The binder covers a patch of the 16S rRNA methyltransferase RsmD where a helical stretch and its adjoining loop meet several strands. Nonpolar side chains lie there among charged ones, close to the end of the target's chain. All structures and outcomes described here are computed predictions, and none has been measured in the laboratory.

Target sequence: MRVIAGKYKGYPLAAPAYRFIRPTTDRVKTAIFNILPHDIWESAVVLDLYAGTGNLGIEALSRGAKKVVFIDKSPLAVKIIKKNLSKIGVKANVWKRDILKGLSFLNDKFSIIFMDPPYEKGYVEKTLLIIEKRKKEILEKEGLIVIEHSPKEKFALLGFKLITCKHYGQTQVSILLGEE

Starting minibinder, 72 residues: SDEDDALKALILAVVNPKLRREARREGVTEADLREIAQAAVARGENPEEDEAFERLMLRGIRAMGRRKRRRQ

Co-folded model of the target and the binder:
């Protein structure tokens, strides 16, 4: 997998050595970044939850995001993210944390939150609840939550507004708006 | 595609504070904004031109507001 566009276009991203870590496919990444306008990146403060290889957050950096914070529970994922950031010469905050234990350590207000949790295990709704409880502190008023999930995943929208849900084979991408 | 372009235009309108304030003032919903954006894309308007897009969407929002008020 490679960076698709922007400052680091064409840079190869390290793939996981283990078959248990499944990165976002090139198709889904292309689709997400095709519907997110180019203008939003230069002022964007981005949170990459369940970051995996850092694929989404690194693409945002390449497109000019002001700041990206990466969070993953897996030590292997954190190692891969740091390796990929080193390849492009970028320093960013990378946290080894279990997101389901809370996000109290975050001090930034994010304009875009990516989340690609394990499929069909209730993580989408649980993560949204954690974000909602702190949304005034960590989510910009015009902030977006971009969720990669199974079509079979059921979750309440809570205090967020659904903008769109697009289907890509075994994956859906839902975009939510933080506040009205 | 036209559908993807219309969605991109909707997301631009939703994240732009000026457009959101005007939409709220005029009683224009996100569904209305989608309709306005779809019409613009169908006419060949380019949502990636920031100032032109903003002006186009403001005009559409105000026109929709006037239309809603005339339907009393």
């Amino acid at each position: 997998m490679r960076v698709i566009a922007g400052k680091y276009k064409g840079y190869p991203l390290a793939a996981p050595a283990y078959r248990f870590i499944r990165p976002t496919t090139d198709r889904v990444k292309t689709a997400i970044f095709n519907i997110l306008p180019h203008d939003i990146w230069e002022s964007a403060v981005v949170l990459d939850l369940y970051a995996g290889t850092g694929n989404l957050g690194i693409e945002a950096l390449s497109r000019g995001a002001k700041k990206v914070v990466f969070i993953d529970k897996s030590p292997l994922a954190v190692k891969i993210i740091k390796k990929n950031l080193s390849k492009i010469g970028v320093k960013a905050n990378v946290w080894k944390r279990d997101i389901l234990k809370g996000l109290s350590f975050l001090n930034d207000k994010f304009s875009i939150i990516f989340m690609d949790p394990p499929y069909e295990k209730g993580y989408v709704e649980k993560t949204l609840l954690i974000i909602e409880k702190r949304k005034k502190e960590i989510l910009e008023k015009e902030g977006l939550i971009v969720i990669e999930h199974s079509p079979k995943e059921k979750f309440a929208l809570l205090g967020f507004k659904l903008i769109t849900c697009k289907h890509y084979g075994q994956t859906q991408v839902s975009i939510l708006l933080g506040e009205e | 595609s036209d559908e993807d372009d219309a969605l991109k235009a909707l997301i631009l309108a939703v994240v732009n504070p000026k457009l959101r304030r005007e939409a709220r003032r005029e009683g224009v919903t996100e569904a209305d904004l989608r309709e306005i954006a779809q019409a613009a894309v169908a006419r060949g308007e380019n949502p990636e031109e920031d100032e032109a897009f903003e002006r186009l969407m403001l005009r559409g929002i105000r026109a929709m507001g006037r239309r809603k008020r005339r339907r009393q």

Each candidate is made from the working design, the best so far, and replaces it only if predicted to be better.

Problem: Binder Lys8, in helix 1, hydrogen-bonds to the target's Asn34 backbone and touches Ile35 and Pro37. Binder Glu30, in helix 3, forms a salt bridge with target Lys161. What follows from Lys8 to Ala with Glu30 to Lys?

Solution: The pair is predicted to be harmful, and no reliable binding arrangement emerges. Alanine's side chain cannot hydrogen-bond, and lysine may repel Lys161, so either could contribute.

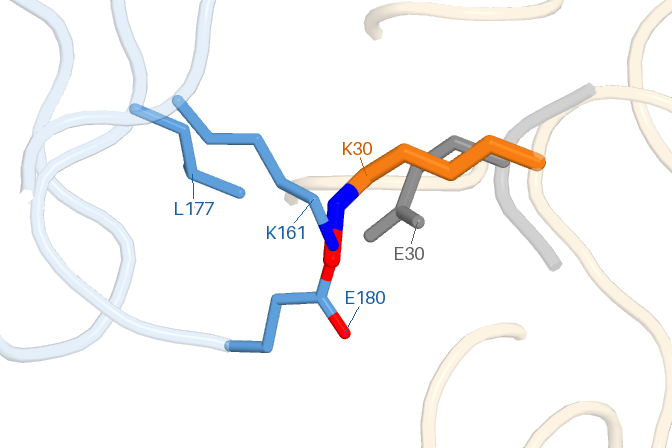
Glu30 to Lys near target Lys161, with the old side chain gray, the new one orange and target residues blue. Throughout, dashed lines are the polar contacts of just the one model drawn; the text follows the consensus of the predictions, so the two can differ.

Problem: In binder helix 1, Leu7 rests against target Ile35, Thr164 and Lys166, and Leu12 against target Pro37. How do Leu7 to Phe and Leu12 to Val fare?

Solution: They are predicted to be harmful, leaving the binder's placement uncertain. The ring may crowd its site, or valine may weaken the helix.

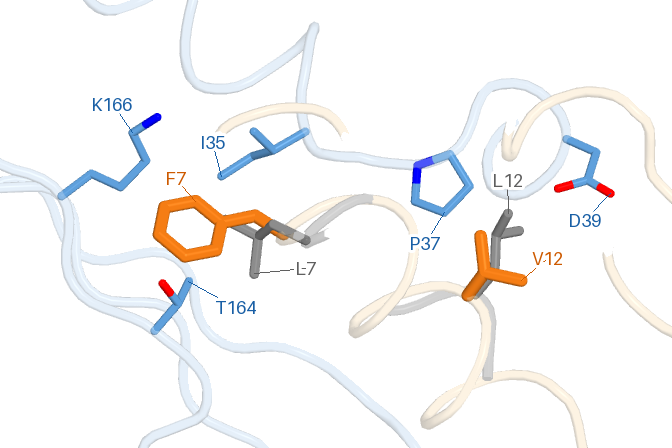
Leu7 to Phe and Leu12 to Val beside target Ile35, Pro37, Thr164 and Lys166.

Problem: Binder Val15, also in helix 1, touches target Leu144. What happens with Val15 to Leu plus Leu12 to Tyr at the Pro37 contact?

Solution: This candidate is predicted to be harmless but no better, so it is set aside. Both new residues keep the old partners, suggesting room for somewhat larger side chains.

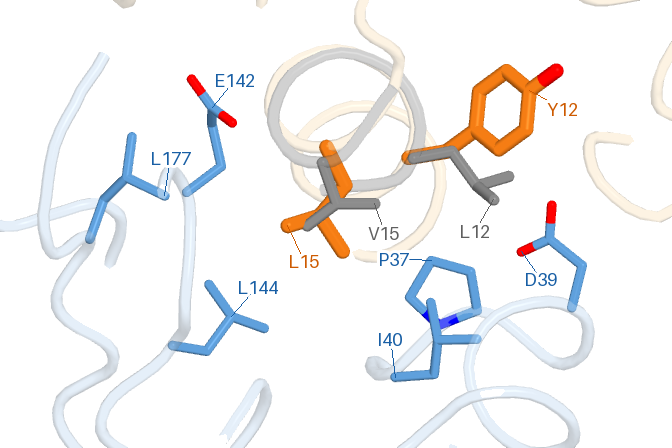
Val15 to Leu and Leu12 to Tyr near target Leu144 and Pro37.

Problem: Binder Arg34, in helix 3, hydrogen-bonds to the backbone of target Ile163. What comes of Arg34 to Met together with Leu12 to Pro, beside target Pro37?

Solution: The combination is predicted to be harmful, with no dependable model of the complex. Proline probably disrupts helix 1, and methionine cannot donate arginine's hydrogen bond.

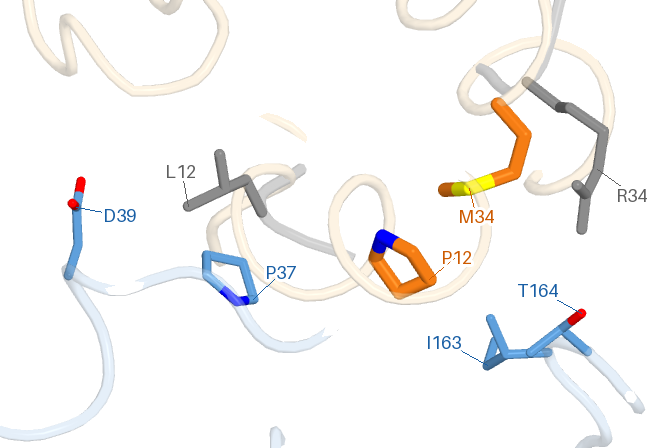
Leu12 to Pro and Arg34 to Met, overlaid on the earlier pose near target Pro37 and Ile163.

Problem: Glu48, in a binder loop, sits near the like-charged target Asp39. What if Glu48 to Asp accompanies Glu30 to Lys at the Lys161 salt bridge?

Solution: Together they are predicted to be harmless, and the working design stays. Lys30 makes no lasting contact, while Asp48 touches and hydrogen-bonds to target His38. Either that gain offsets the loss or the bridge matters little.

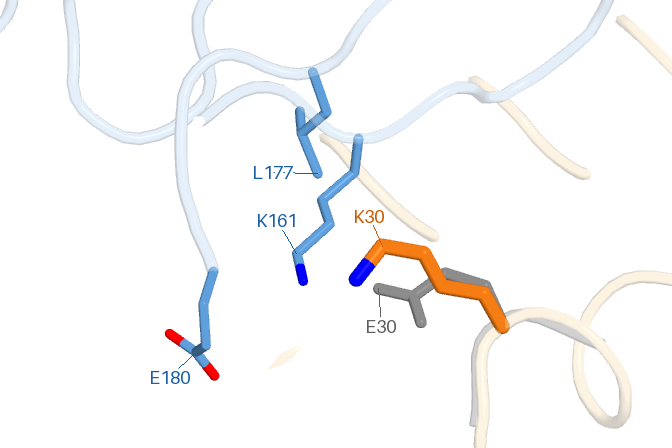
Glu30 to Lys beside target Lys161, Leu177 and Glu180.

Problem: Binder Asp50, in helix 4, also lies near target Asp39. How does Asp50 to Ala fare with Lys8 to Ile, at the hydrogen bond to target Asn34?

Solution: These mutations are predicted to be harmful, and the new contacts cannot be assigned. Losing lysine's hydrogen bond may outweigh any relief of repulsion.

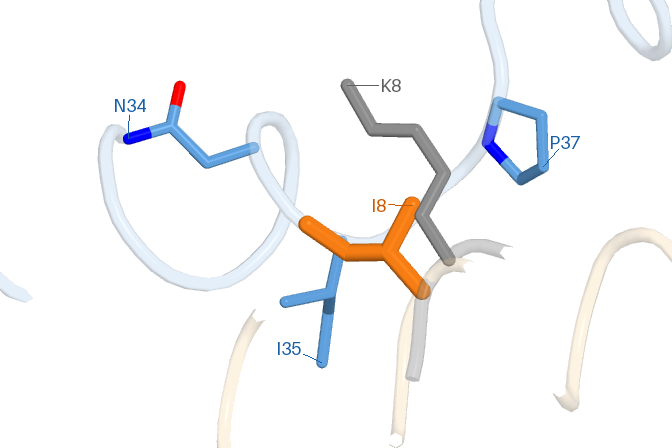
Lys8 to Ile, overlaid on the earlier pose near target Asn34, Ile35 and Pro37.

Problem: In binder helix 1, Val14 touches target Leu177, while Leu7 meets target Ile35, Thr164 and Lys166. What do Leu7 to Tyr and Val14 to Tyr do?

Solution: The two tyrosines are predicted to be harmful, with no convincing fit to the target. Crowding at position 7 would also explain the phenylalanine candidate, though neither ring is tested alone.

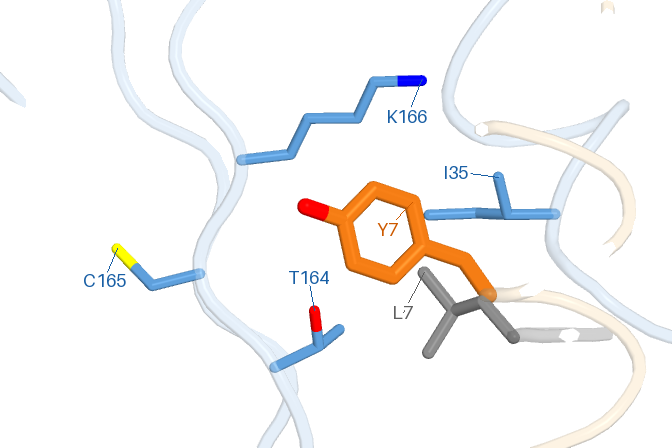
Leu7 to Tyr among target Ile35, Thr164 and Lys166.

Problem: Binder Arg20, in helix 2, lies against target Glu142, and binder Arg34 bonds to the Ile163 backbone. What results from Arg20 to Glu with Arg34 to Phe?

Solution: Replacing both arginines is predicted to be harmful, and the docking is uncertain. Glu20 probably repels Glu142, while phenylalanine gives up the hydrogen bond.

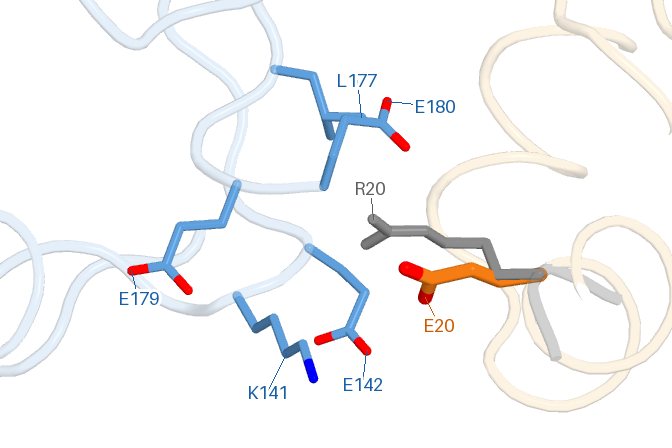
Arg20 to Glu, overlaid on the earlier pose near target Glu142, Glu179 and Glu180.

Problem: Binder Glu30 pairs with target Lys161, whereas Leu58, in binder helix 4, has no stable target contact. What about Glu30 to Ile with Leu58 to Ala?

Solution: This pair is predicted to be very helpful and enters the working design. Ile30 nestles against target Lys161, Ile163, Leu177 and Glu180, its backbone hydrogen-bonding to Glu180. Binder Arg20 gains a bond to the Glu180 backbone, and binder Arg24 bridges to Glu142, though near the like-charged Lys141. Binder Lys8 loses its Pro37 contact. Nonpolar packing by Ile30 is the likely driver, but Ala58, still without a stable contact, could act indirectly.

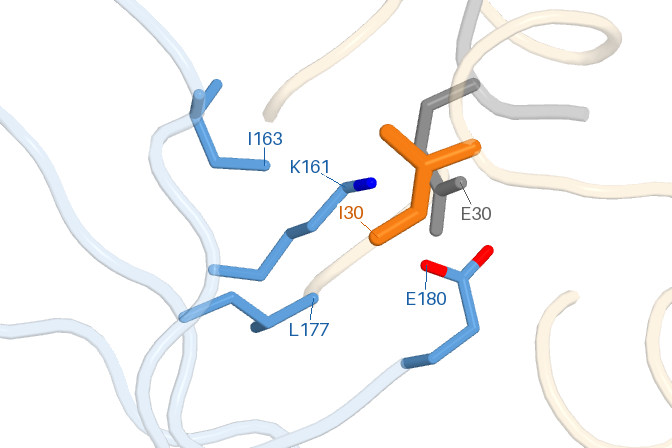
Glu30 to Ile among target Lys161, Ile163, Leu177 and Glu180.

Problem: In binder helix 1, Leu10 covers target Ile163 and Leu12 covers target Pro37. How do Leu10 to Asp and Leu12 to Trp compare?

Solution: They are predicted to be very harmful, yielding no trustworthy complex. A charge against nonpolar Ile163 is a plausible cause, and tryptophan's bulk may add to it.

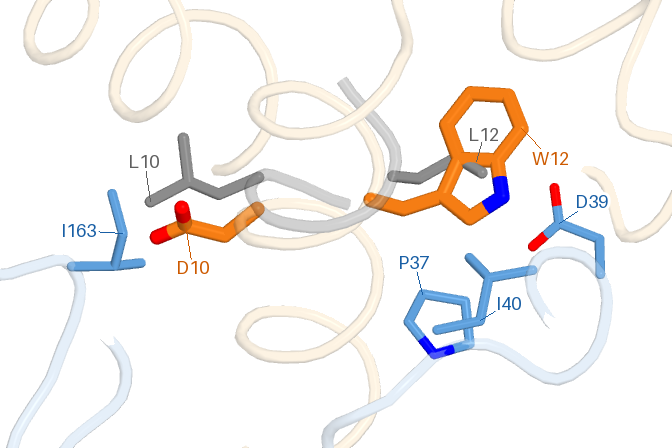
Leu10 to Asp and Leu12 to Trp, overlaid on the earlier pose near target Ile163 and Pro37.

Problem: Binder Lys8 now touches target Asn34 and Ile35, retaining its hydrogen bond, and Leu12 still meets Pro37. What follows from Lys8 to Arg and Leu12 to Arg?

Solution: The mutations are predicted to be helpful together, and both are carried forward. Arg8 keeps the Asn34 backbone bond and reaches Pro37. Arg12 lies along Pro37 and adds a salt bridge to target Asp39. Arginine probably suits this spot because its long stem packs while its tip pairs with the acid.

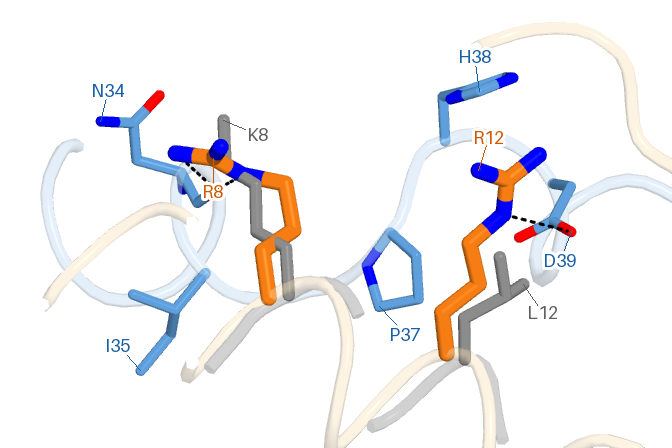
Lys8 to Arg and Leu12 to Arg beside target Asn34, Pro37 and Asp39.

Problem: Binder Pro17, in helix 2, only grazes target Glu142, while Leu7 contacts target Ile35, Thr164 and Lys166. What do Leu7 to Glu and Pro17 to Arg bring?

Solution: The exchange is predicted to be harmless, with no gain, and is not kept. Glu7 touches Ile35 and hydrogen-bonds to Thr164, and Arg17 bridges to Glu142. Packing shifts elsewhere, binder Asp4 loses its salt bridge to target Lys166, and Ile30 loses its Glu180 bond. Gains and losses appear to cancel.

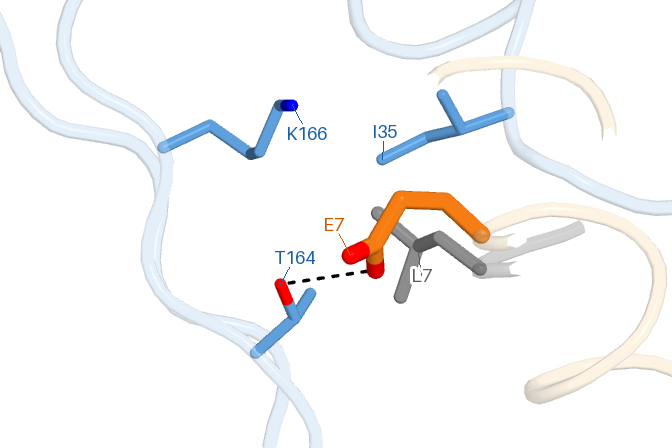
Leu7 to Glu near target Ile35, Thr164 and Lys166.

Problem: Binder Val15 sits against target Ile40 and Leu144, and Arg34 holds the Ile163 backbone. How do Val15 to Asn and Arg34 to Leu fare?

Solution: This candidate is predicted to be very harmful. Asn15 merely brushes target Ile40, Glu142 and Leu144, and Leu34 has no lasting partner. Binder Arg24 trades its earlier contacts for a salt bridge to target Glu180. Lost nonpolar packing and the missing Ile163 bond may both matter.

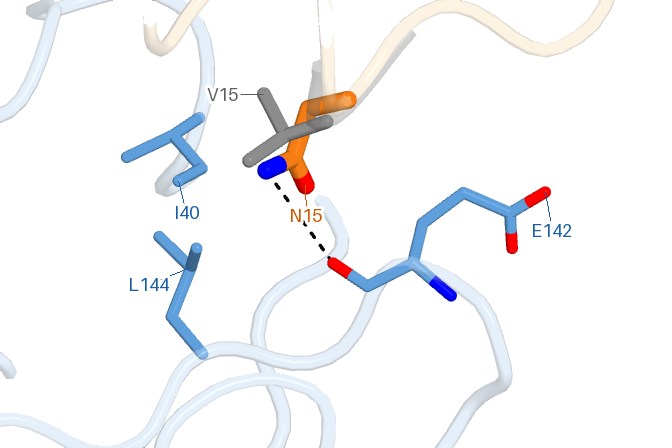
Val15 to Asn near target Ile40, Glu142 and Leu144.

Problem: Binder Arg8 engages target Asn34 and Pro37, while Arg20 touches target Glu142 and bonds to the Glu179 and Glu180 backbones. What happens with Arg8 to Glu and Arg20 to Ala?

Solution: The result is predicted to be very harmful, with the binder's position unresolved. Neither new side chain can donate those hydrogen bonds, which probably loosens both helices from the target.

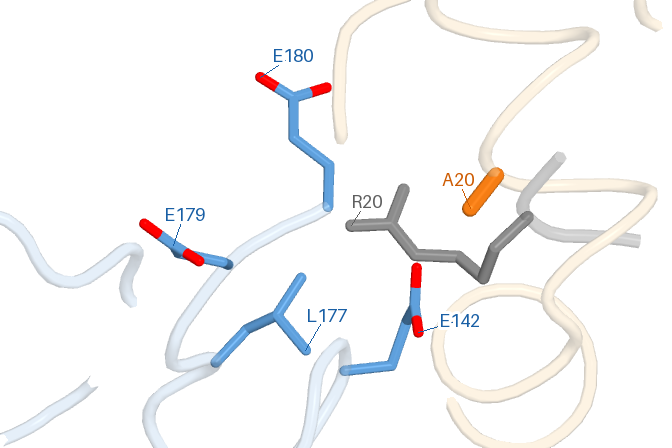
Arg20 to Ala beside target Glu142, Glu179 and Glu180.

Problem: Binder Arg24, in helix 2, bridges to target Glu142 and bonds to the Glu180 backbone, close to Lys141. What comes of Arg24 to Gln with Arg8 to Leu, at the Asn34 and Pro37 contact?

Solution: The pair is predicted to be harmful. Leu8 touches Ile35 and Pro37 without the hydrogen bond, and Gln24 keeps no stable contact. The lost polar bonds seem to outweigh any relief near Lys141.

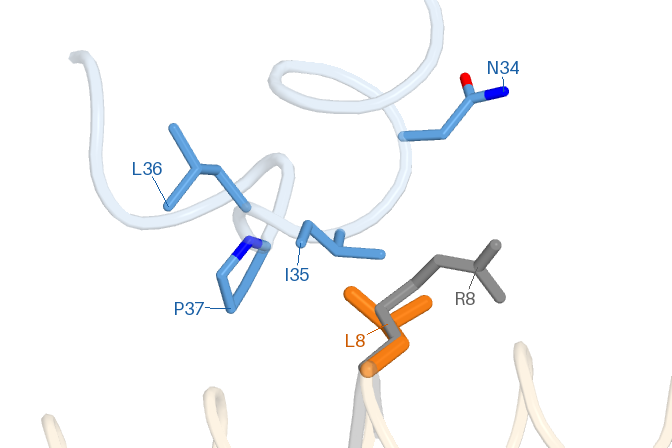
Arg8 to Leu beside target Asn34, Ile35 and Pro37.

The best design overall carries Lys8 to Arg, Leu12 to Arg, Glu30 to Ile and Leu58 to Ala. It is predicted to be far better than the start, with a confidently modelled interface.

Final sequence: SDEDDALRALIRAVVNPKLRREARREGVTIADLREIAQAAVARGENPEEDEAFERLMARGIRAMGRRKRRRQ

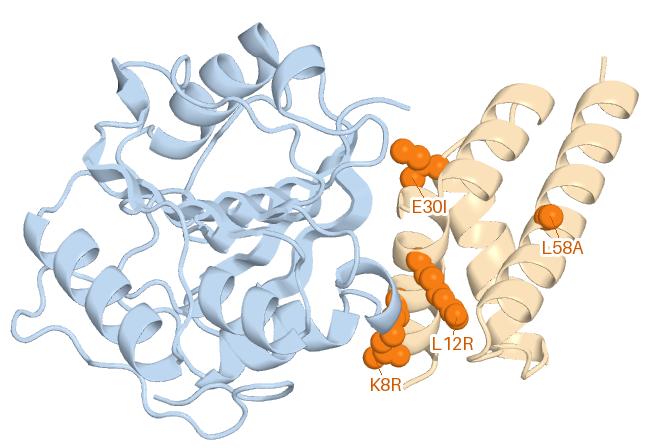
The final complex, with the target pale blue, the binder pale orange and side chains that differ from the start as orange spheres.

Against this target, the predictions favor aliphatic packing surrounded by long, positive hydrogen-bond donors, although paired mutations leave individual roles inferred. Binder Leu7, Leu10, Ile11, Val15 and Ile30 cover target Ile35, Pro37, Ile40, Leu144, Ile163 and Leu177. Arginines at binder positions 8, 20 and 34 bond to the target's backbone, while those at 12 and 24 pair with target Asp39 and Glu142. The predictions disfavor aromatic rings at 7 and 14, an acid at 10, proline at 12, asparagine at 15, and removing the positive donors at 8, 20, 24 and 34.